# Reading an antibody interface with GABARAP

An aspartate on a surface loop of gamma-aminobutyric acid receptor-associated protein (GABARAP) is surrounded by the starting antibody: an arginine pairs with its charge, a threonine hydrogen bonds to it, and a phenylalanine rests against it. Nearby, the antibody's long CDR-H3 loop runs along a target strand.

Target sequence: MKFVYKEEHPFEKRRSEGEKIRKKYPDRVPVIVEKAPKARIGDLDKKKYLVPSDLTVGQFYFLIRKRIHLRAEDALFFFVNNVIPPTSATMGQLYQEHHEEDFFLYIAYSDESVYGL

Starting antibody Fv: VH: QVQLVQSGAEVKKPGSSVKVSCKASGGDFGNSRIGWVRQAPGQGLEWVGSVFIFSGTTNYARKFQGRVTITADKSSNIAYMELTSLRFEDTAVYYCARINMGIYDLDKPSPDNAMDVWGQGTTVTVSS VL: QSALTQPPSASGSPGQSVTISCTGTYNDDGNFDHASWYQQHAGKVPKLMIFEVSKRPSGVPDRFSGSKSGNTASLTVSGLQAEDEADYYCSSYDSILRSYVFGGGTKLTVL

Backbone model:
């Protein structure tokens, strides 16, 4: 998946920041959230978040819906490594499985159930 | 209006256990942790532990590890604190409190996860 | 391990300002970045007065203010009133231990 955050920030700076944050806040995870290509959905005003490890993916989904001002009938899907993550997992579990070498978890969102459509 | 309502006072013998309930109402608790704080007579506030209502994940203060079990029922928004092998020193008022867990802009200091709404307290008396 | 130290007592006359300190001892890892303050009248439940060092919840008078310098957080009560007589506790979250730490409390007396 392509992320603007990686294009705008060199790997060494991302890794240094991510590592520092994980040491300072071991009960939280640093997450990058961006709109998927071609998605027809509202924008987030921020990309970079510090998220409690104990928060479920489902609750994170709900908080993101609020931030992009979605109506109850509007579709929202998350993608991690091109796969929709289970809503019952914690953000800490998702991070452990899918964080990148820069210590960030990367999440794309879309109104479509298939990434890039 | 957010409200936490706890179960009634308890009198227990040493070596027994107590289970205190805390019902949360009047709001959305999907990002909430319920913390437990106790206060022995004439003493200060002491952290016991917490549960994140929707994930069920818990954290216990080291002092209580092995004696406390904190659980939650997300369908009813009720948290429970059970303390076992009761001693005279466990005599206290036990409070539950809501802690909101938000997501934060990483470019700002992490917010203080404060206890913004408190239950009325449950008096637990351990006597022979 | 984390400890928060408060003076056991403080006092002031009506209309004066009083400052209560809270000094942390676990800051080598940066864990005392946040402070909250709780007020407890005798026989009552604690009430959140200050969070995130200096923010007030809705309904808390602006004569209650918070600040932090280094490892010391401060609660200042200006325009002291008789109803401010209570115990005051500072607290911080320790991300390493995943636990809250409370100061020992300060009994504020209004003379």
């Amino acid at each position: 998946m392509k992320f603007v955050y990686k294009e705008e920030h060199p790997f060494e700076k991302r890794r240094s920041e991510g590592e520092k944050i994980r040491k300072k806040y071991p009960d939280r995870v640093p997450v990058i959230v961006e709109k998927a290509p071609k998605a027809r959905i509202g924008d987030l005003d921020k990309k970079k978040y510090l998220v409690p490890s104990d928060l479920t993916v489902g609750q994170f989904y709900f908080l993101i819906r609020k931030r992009i001002h979605l109506r109850a009938e509007d579709a929202l899907f998350f993608f991690v490594n091109n796969v929709i993550p289970p809503t019952s997992a914690t953000m800490g579990q998702l991070y452990q499985e899918h964080h990148e070498e820069d210590f960030f978890l990367y999440i794309a969102y879309s109104d479509e159930s298939v990434y890039g459509l | 209006q957010v409200q936490l309502v706890q179960s009634g006072a308890e009198v227990k013998k040493p070596g027994s256990s107590v289970k205190v309930s805390c019902k949360a109402s009047g709001g959305d608790f999907g990002n909430s942790r319920i913390g437990w704080v106790r206060q022995a007579p004439g003493q200060g506030l002491e952290w016991v532990g917490s549960v994140f209502i929707f994930s069920g994940t818990t954290n216990y203060a080291r002092k209580f590890q092995g004696r406390v079990t904190i659980t939650a029922d997300k369908s009813s928004n009720i948290a429970y604190m059970e303390l076992t092998s009761l001693r005279f020193e466990d005599t206290a008022v036990y409070y539950c409190a809501r802690i909101n867990m938000g997501i934060y802009d990483l470019d700002k200091p992490s917010p203080d996860n404060a206890m913004d709404v408190w239950g009325q307290g449950t008096t637990v008396t351990v006597s022979s | 391990q984390s400890a928060l130290t408060q003076p056991p007592s403080a006092s002031g006359s009506p209309g004066q300002s009083v400052t209560i300190s809270c000094t942390g001892t676990y800051n080598d890892d940066g864990n005392f970045d946040h402070a909250s303050w709780y007020q407890q009248h005798a026989g009552k439940v604690p009430k959140l007065m200050i969070f995130e060092v200096s923010k007030r919840p809705s309904g808390v008078p602006d004569r209650f203010s918070g600040s932090k310098s280094g490892n010391t957080a401060s609660l200042t009560v200006s325009g002291l009133q008789a109803e401010d007589e209570a115990d005051y506790y500072c607290s911080s979250y320790d991300s390493i231990l995943r636990s809250y730490v409370f100061g020992g409390g300060t009994k504020l007396t209004v003379l």

Nothing here is measured in a lab; every structure and outcome is computed. Antibody residues are marked HC (heavy chain) or LC (light chain), and unmarked residues belong to the target. Numbering is sequential along each chain. Each step alters the best design so far, the incumbent, and is compared with it.

## CDR-H3 and its neighbours

Step 1. HC Gly102 only grazes target Leu50 and Pro52. What happens when HC Gly102 to Asn gives it a side chain?

Prediction: The variant is expected to be a stronger binder and becomes the incumbent. The asparagine also brushes Leu63, while CDR-H2 gains packing against Gln59 and Thr56 and loses a hydrogen bond to the Asp54 backbone. With so little direct contact, the benefit may come from restricting a flexible loop.

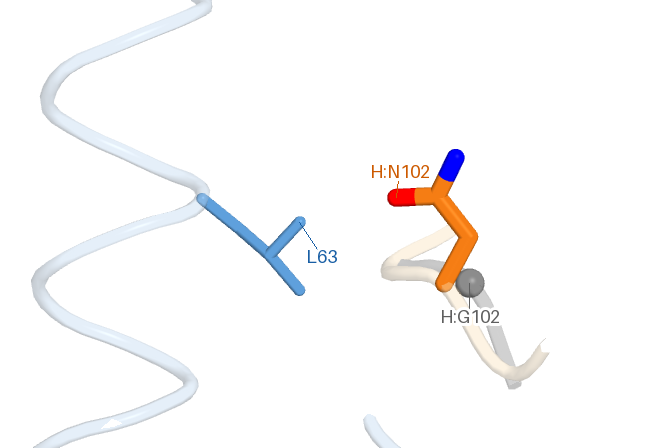
HC Gly102 to Asn near target Leu63, with the old residue in gray, the new in orange and the target in blue. Each close-up shows one of several predicted models, with close polar atoms joined by dashes; the description keeps to bonds found in a majority of the models.

Step 2. HC Tyr104 forms a backbone hydrogen bond with target Leu50, while LC His34 has no steady partner on the target. How does HC Tyr104 to Leu fare together with LC His34 to Tyr?

Prediction: The pair underperforms badly in silico and is dropped. No reliable bound structure emerges, so neither substitution can be singled out.

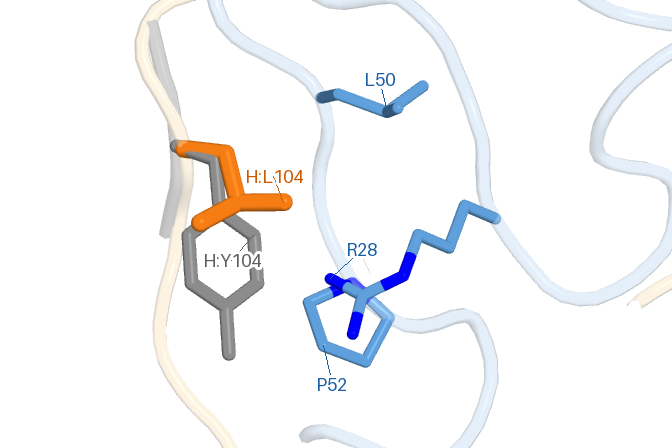
HC Tyr104 to Leu beside target Arg28, Leu50 and Pro52.

Step 3. HC Leu106 sits among target Ile21, Pro30, Lys48, Tyr49 and Leu50, its backbone bonded to that of Lys48. What does HC Leu106 to Met do?

Prediction: Predicted affinity increases, and the methionine is kept. It preserves those contacts and also reaches target Glu17 and Phe104, while HC Ser110 gains a hydrogen bond to Arg28. A longer side chain probably fills this largely hydrophobic pocket more completely.

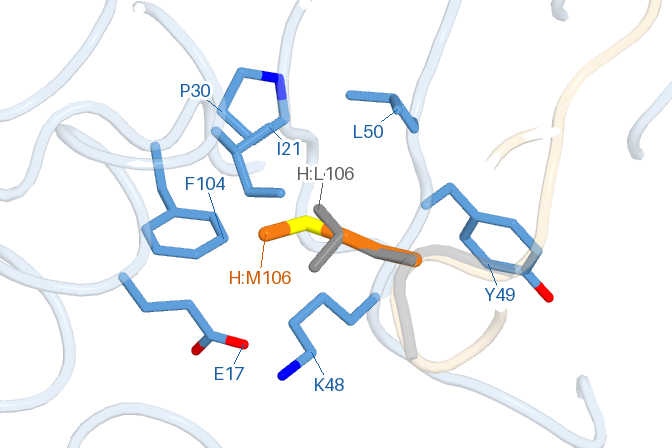
HC Leu106 to Met among target Glu17, Ile21, Pro30, Lys48, Tyr49, Leu50 and Phe104.

Step 4. HC Met101 lies against target Pro52, Asp54 and Leu55. What follows from HC Met101 to Leu?

Prediction: Predicted affinity is about level, so the incumbent stays. Leucine still meets Pro52 and Leu55 but leaves Asp54. Elsewhere, packing on Gln59 appears while HC Tyr104 and HC Ser110 lose contacts, with little apparent net effect.

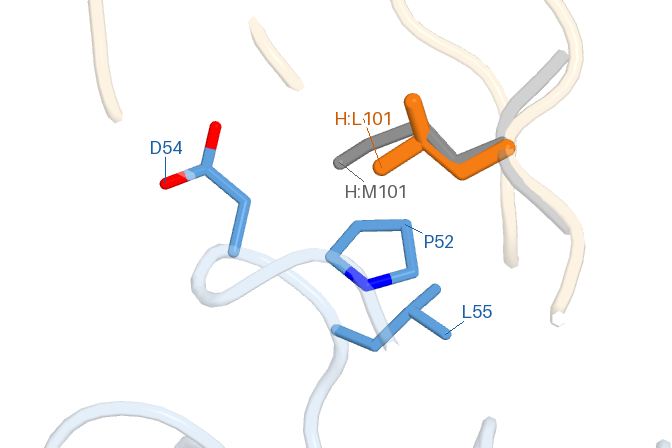
HC Met101 to Leu beside target Pro52, Asp54 and Leu55.

Step 5. HC Met101 has the same neighbours, and HC Thr57 now simply rests against Asp54. What comes of combining HC Thr57 to Ser with HC Met101 to Glu?

Prediction: The pair outperforms the incumbent in silico, and both substitutions carry forward. Serine hydrogen bonds to Asp54, while glutamate packs only against Pro52. Packing is gained at Leu63 and Gln59, though HC Ser110 lets go of Tyr25 and Arg28. A small hydroxyl side chain may approach the aspartate more easily, but the credit cannot be divided.

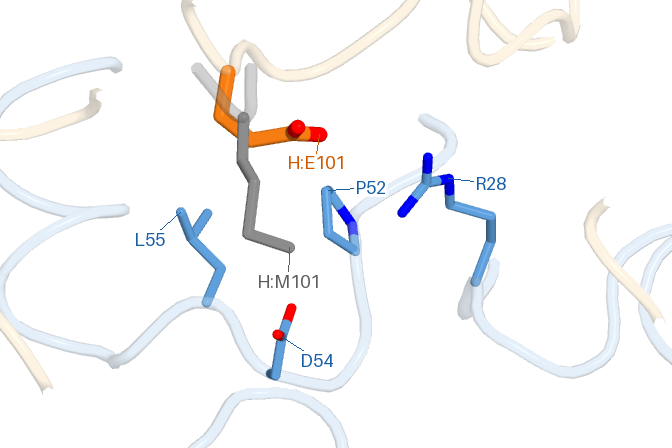
HC Met101 to Glu with target Arg28, Pro52, Asp54 and Leu55.

## The loops bearing Asp27 and Asp54

Step 6. HC Pro111 leans on target Tyr25, and LC Tyr93 hydrogen bonds to Asp27. What is the effect of HC Pro111 to Arg plus LC Tyr93 to Met?

Prediction: The variant is expected to be a far weaker binder and is set aside. Its placement on the target is uncertain. Losing either proline's rigidity or tyrosine's hydroxyl could be responsible.

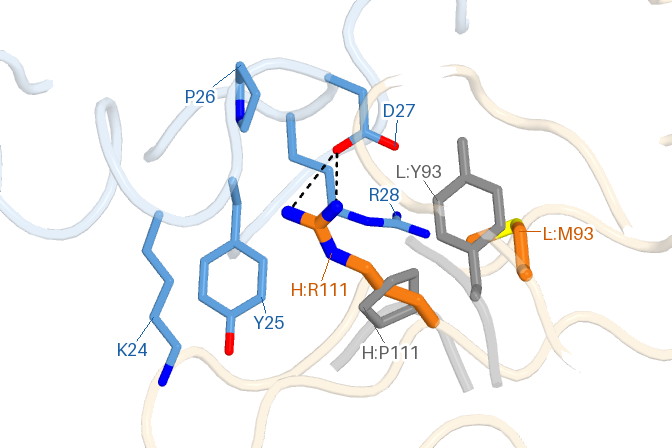
HC Pro111 to Arg and LC Tyr93 to Met beside target Lys24 through Arg28.

Step 7. Target Asp54 takes a salt bridge from HC Arg33 and a hydrogen bond from HC Ser57. How does the design respond to HC Arg33 to Asp with HC Ser57 to Tyr?

Prediction: Predicted affinity decreases sharply, leaving the incumbent in place. There is no dependable pose to inspect. An acid facing Asp54 would plausibly repel it, and tyrosine may crowd the site, but the effects are not separated.

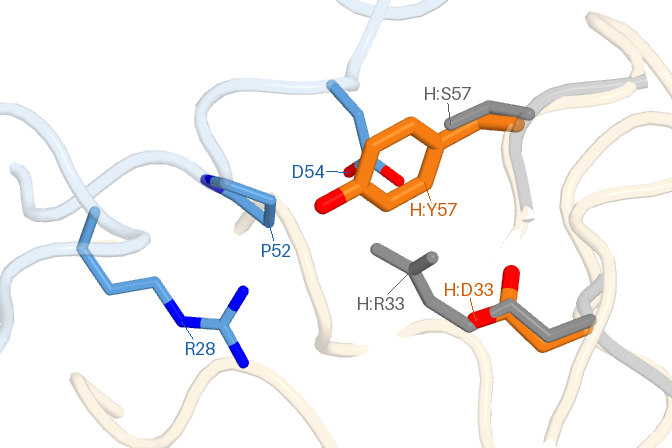
HC Arg33 to Asp and HC Ser57 to Tyr, overlaid on the earlier design's pose, with target Arg28, Pro52 and Asp54.

Step 8. HC Phe52 covers target Asp54 and Leu55. What does the added hydroxyl of HC Phe52 to Tyr bring?

Prediction: The variant underperforms by a wide margin in silico, so phenylalanine stays. Tyrosine touches the same residues, so the contacts do not explain the loss. One possibility is that the hydroxyl is buried without a partner.

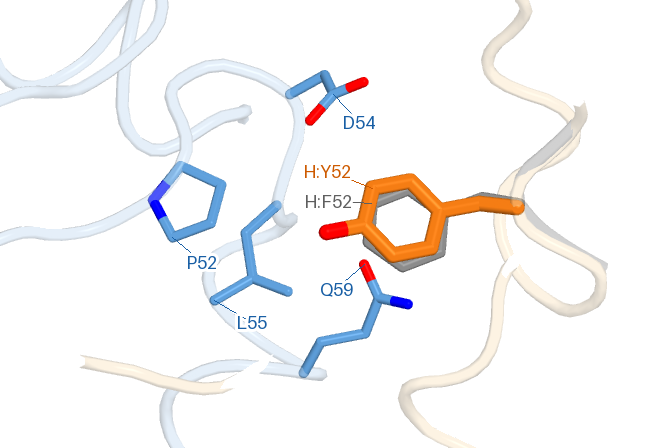
HC Phe52 to Tyr near target Pro52, Asp54, Leu55 and Gln59.

Step 9. LC Arg98 lies against target Asp27. Where does LC Arg98 to His lead?

Prediction: A much weaker binder is expected, and arginine is retained. Histidine still touches Asp27, although HC Phe54 parts from Gln59. Histidine is mostly neutral, so the cost may be lost positive charge near the acid, even though no salt bridge is modelled there.

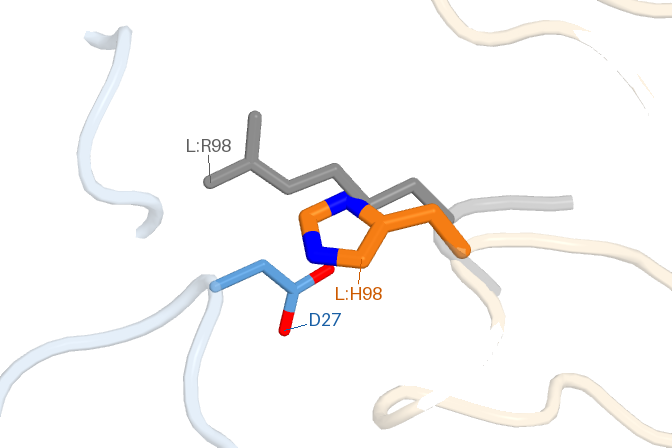
LC Arg98 to His beside target Asp27.

Step 10. HC Ser57 hydrogen bonds to Asp54, while LC Ser95 bonds to Asp27 and touches Tyr25. What about HC Ser57 to Ile with LC Ser95 to Gly?

Prediction: Predicted affinity decreases, and both serines stay. Isoleucine merely packs against Asp54, and glycine hardly reaches Asp27. Some CDR-H3 packing also shifts. The missing hydrogen bonds are a likely cause, in unknown proportions.

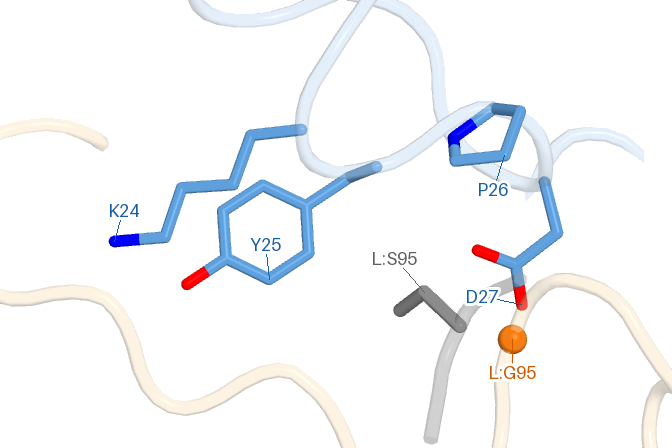
LC Ser95 to Gly with target Lys24, Tyr25, Pro26 and Asp27.

## The strand, the pocket and the rim

Step 11. Besides its backbone bond to Leu50, HC Tyr104 rests on target Pro52 in the incumbent. What does HC Tyr104 to Ile do alone?

Prediction: Predicted affinity decreases steeply, and the substitution is discarded. The backbone bond survives, but packing moves from Pro52 to Leu50. LC Ser95 loses its bond to Asp27, while the HC Asn102 backbone gains one to Arg28. A branched aliphatic group seems a poor replacement for a flat ring against proline.

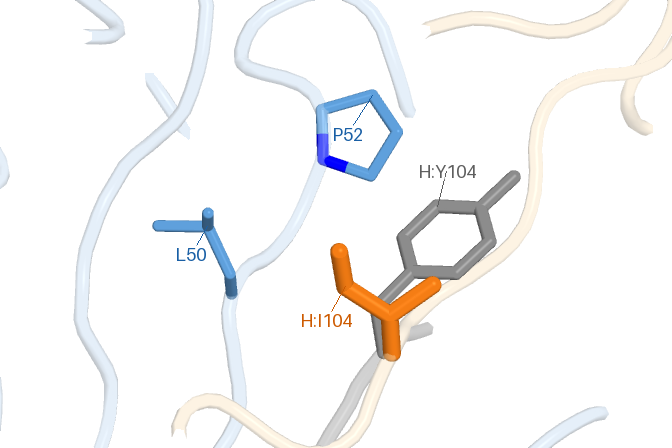
HC Tyr104 to Ile beside target Leu50 and Pro52.

Step 12. HC Tyr104 has those same partners, and LC Ile96 touches target Pro26. How does HC Tyr104 to Val perform with LC Ile96 to Tyr?

Prediction: It greatly underperforms in silico, and neither substitution is kept. The new LC tyrosine holds Pro26 and bonds to the Lys23 backbone. Valine keeps the backbone bond but trades Pro52 for Leu50 packing, and HC Glu101 also leaves Pro52. This fits a need for the ring at HC 104, though the LC substitution may contribute.

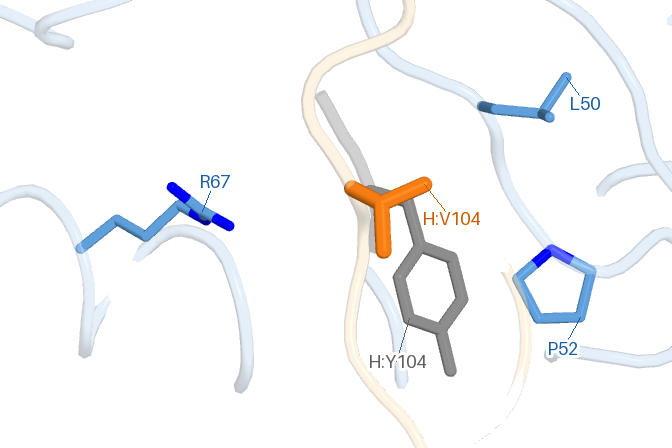
HC Tyr104 to Val with target Leu50, Pro52 and Arg67.

Step 13. The backbone of HC Gly30 bonds to target Gln59, and HC Met106 occupies the pocket by Ile21 and Pro30. What results from HC Gly30 to Ser with HC Met106 to Phe?

Prediction: Expected binding is essentially unchanged, and the incumbent remains. Both new residues reproduce the old contacts, and HC Asp107 no longer sits close to the like-charged Glu17. Phenylalanine reaches target Phe104 as methionine does, suggesting that the pocket accepts either, unless the two substitutions offset each other.

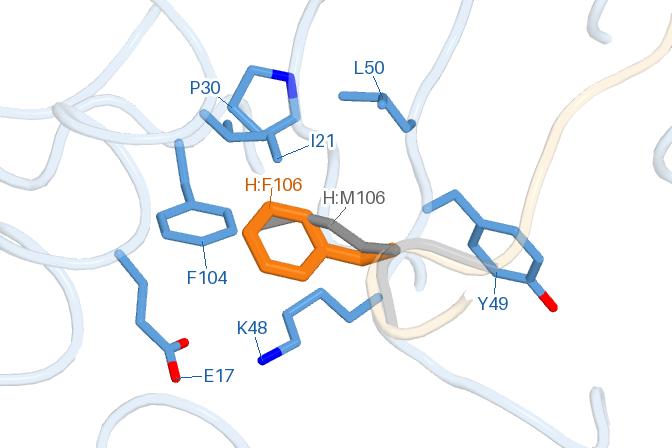
HC Met106 to Phe among target Glu17, Ile21, Pro30, Lys48, Tyr49, Leu50 and Phe104.

Step 14. HC Asn59 makes only glancing contact with target Asp54. What does HC Asn59 to Asp do?

Prediction: The variant is expected to be a much weaker binder and is not adopted. The new carboxylate lies near Asp54, and packing is lost at Leu63 and Gln59. Since the side chain's shape hardly changes, charge repulsion is the likely reason.

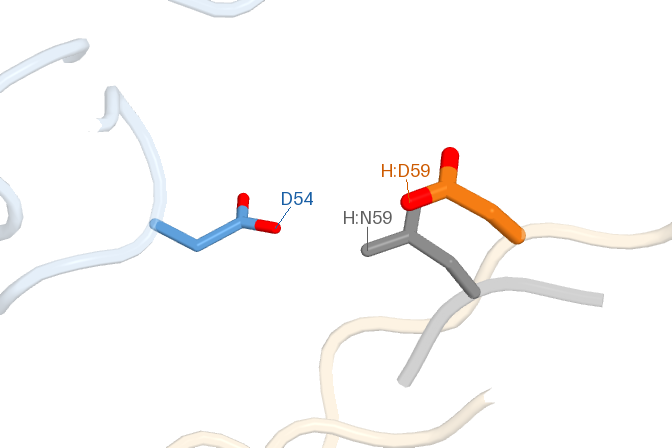
HC Asn59 to Asp beside target Asp54.

## The whole interface

The best design is the incumbent from step 5, carrying HC Thr57 to Ser, HC Met101 to Glu, HC Gly102 to Asn and HC Leu106 to Met. It far outperforms the start in silico, and its interface is confidently modelled.

Final sequence: VH: QVQLVQSGAEVKKPGSSVKVSCKASGGDFGNSRIGWVRQAPGQGLEWVGSVFIFSGSTNYARKFQGRVTITADKSSNIAYMELTSLRFEDTAVYYCARINENIYDMDKPSPDNAMDVWGQGTTVTVSS VL: QSALTQPPSASGSPGQSVTISCTGTYNDDGNFDHASWYQQHAGKVPKLMIFEVSKRPSGVPDRFSGSKSGNTASLTVSGLQAEDEADYYCSSYDSILRSYVFGGGTKLTVL

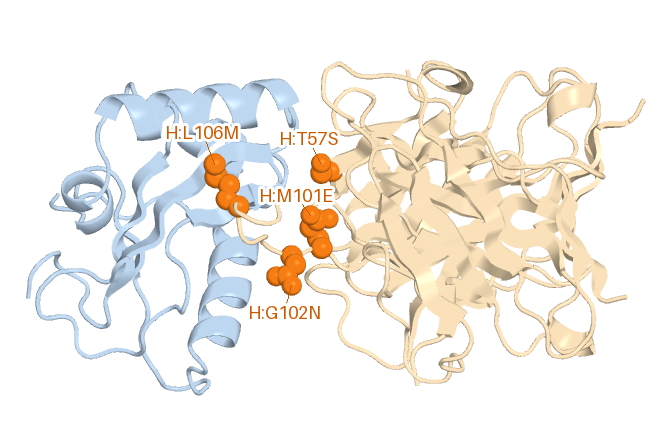
The final complex, with the target pale blue, the antibody pale orange and side chains that differ from the start as orange spheres.

The predictions favor a CDR-H3 whose backbone pairs with target Lys48 and Leu50, with tyrosine at HC 104 against Pro52 and a long hydrophobic side chain at HC 106, either methionine or possibly phenylalanine. They prefer asparagine to glycine at HC 102. Hydrophobic packing by HC Ile103 and the salt bridges to target Lys24, Lys46 and Lys48 appear in both the starting and final models, but are untested.

Around Asp54, they favor a positive HC Arg33, a nonpolar HC Phe52 and a neutral HC Asn59, along with HC Ser57 and HC Glu101 as a pair. Around Asp27, they favor LC Arg98 and, less certainly, the hydroxyls of LC Tyr93 and LC Ser95. They argue against an acid at HC 59 or probably HC 33, a hydroxyl on the HC 52 ring, branched aliphatic side chains at HC 104, and stripping either target aspartate of its hydrogen bond donors.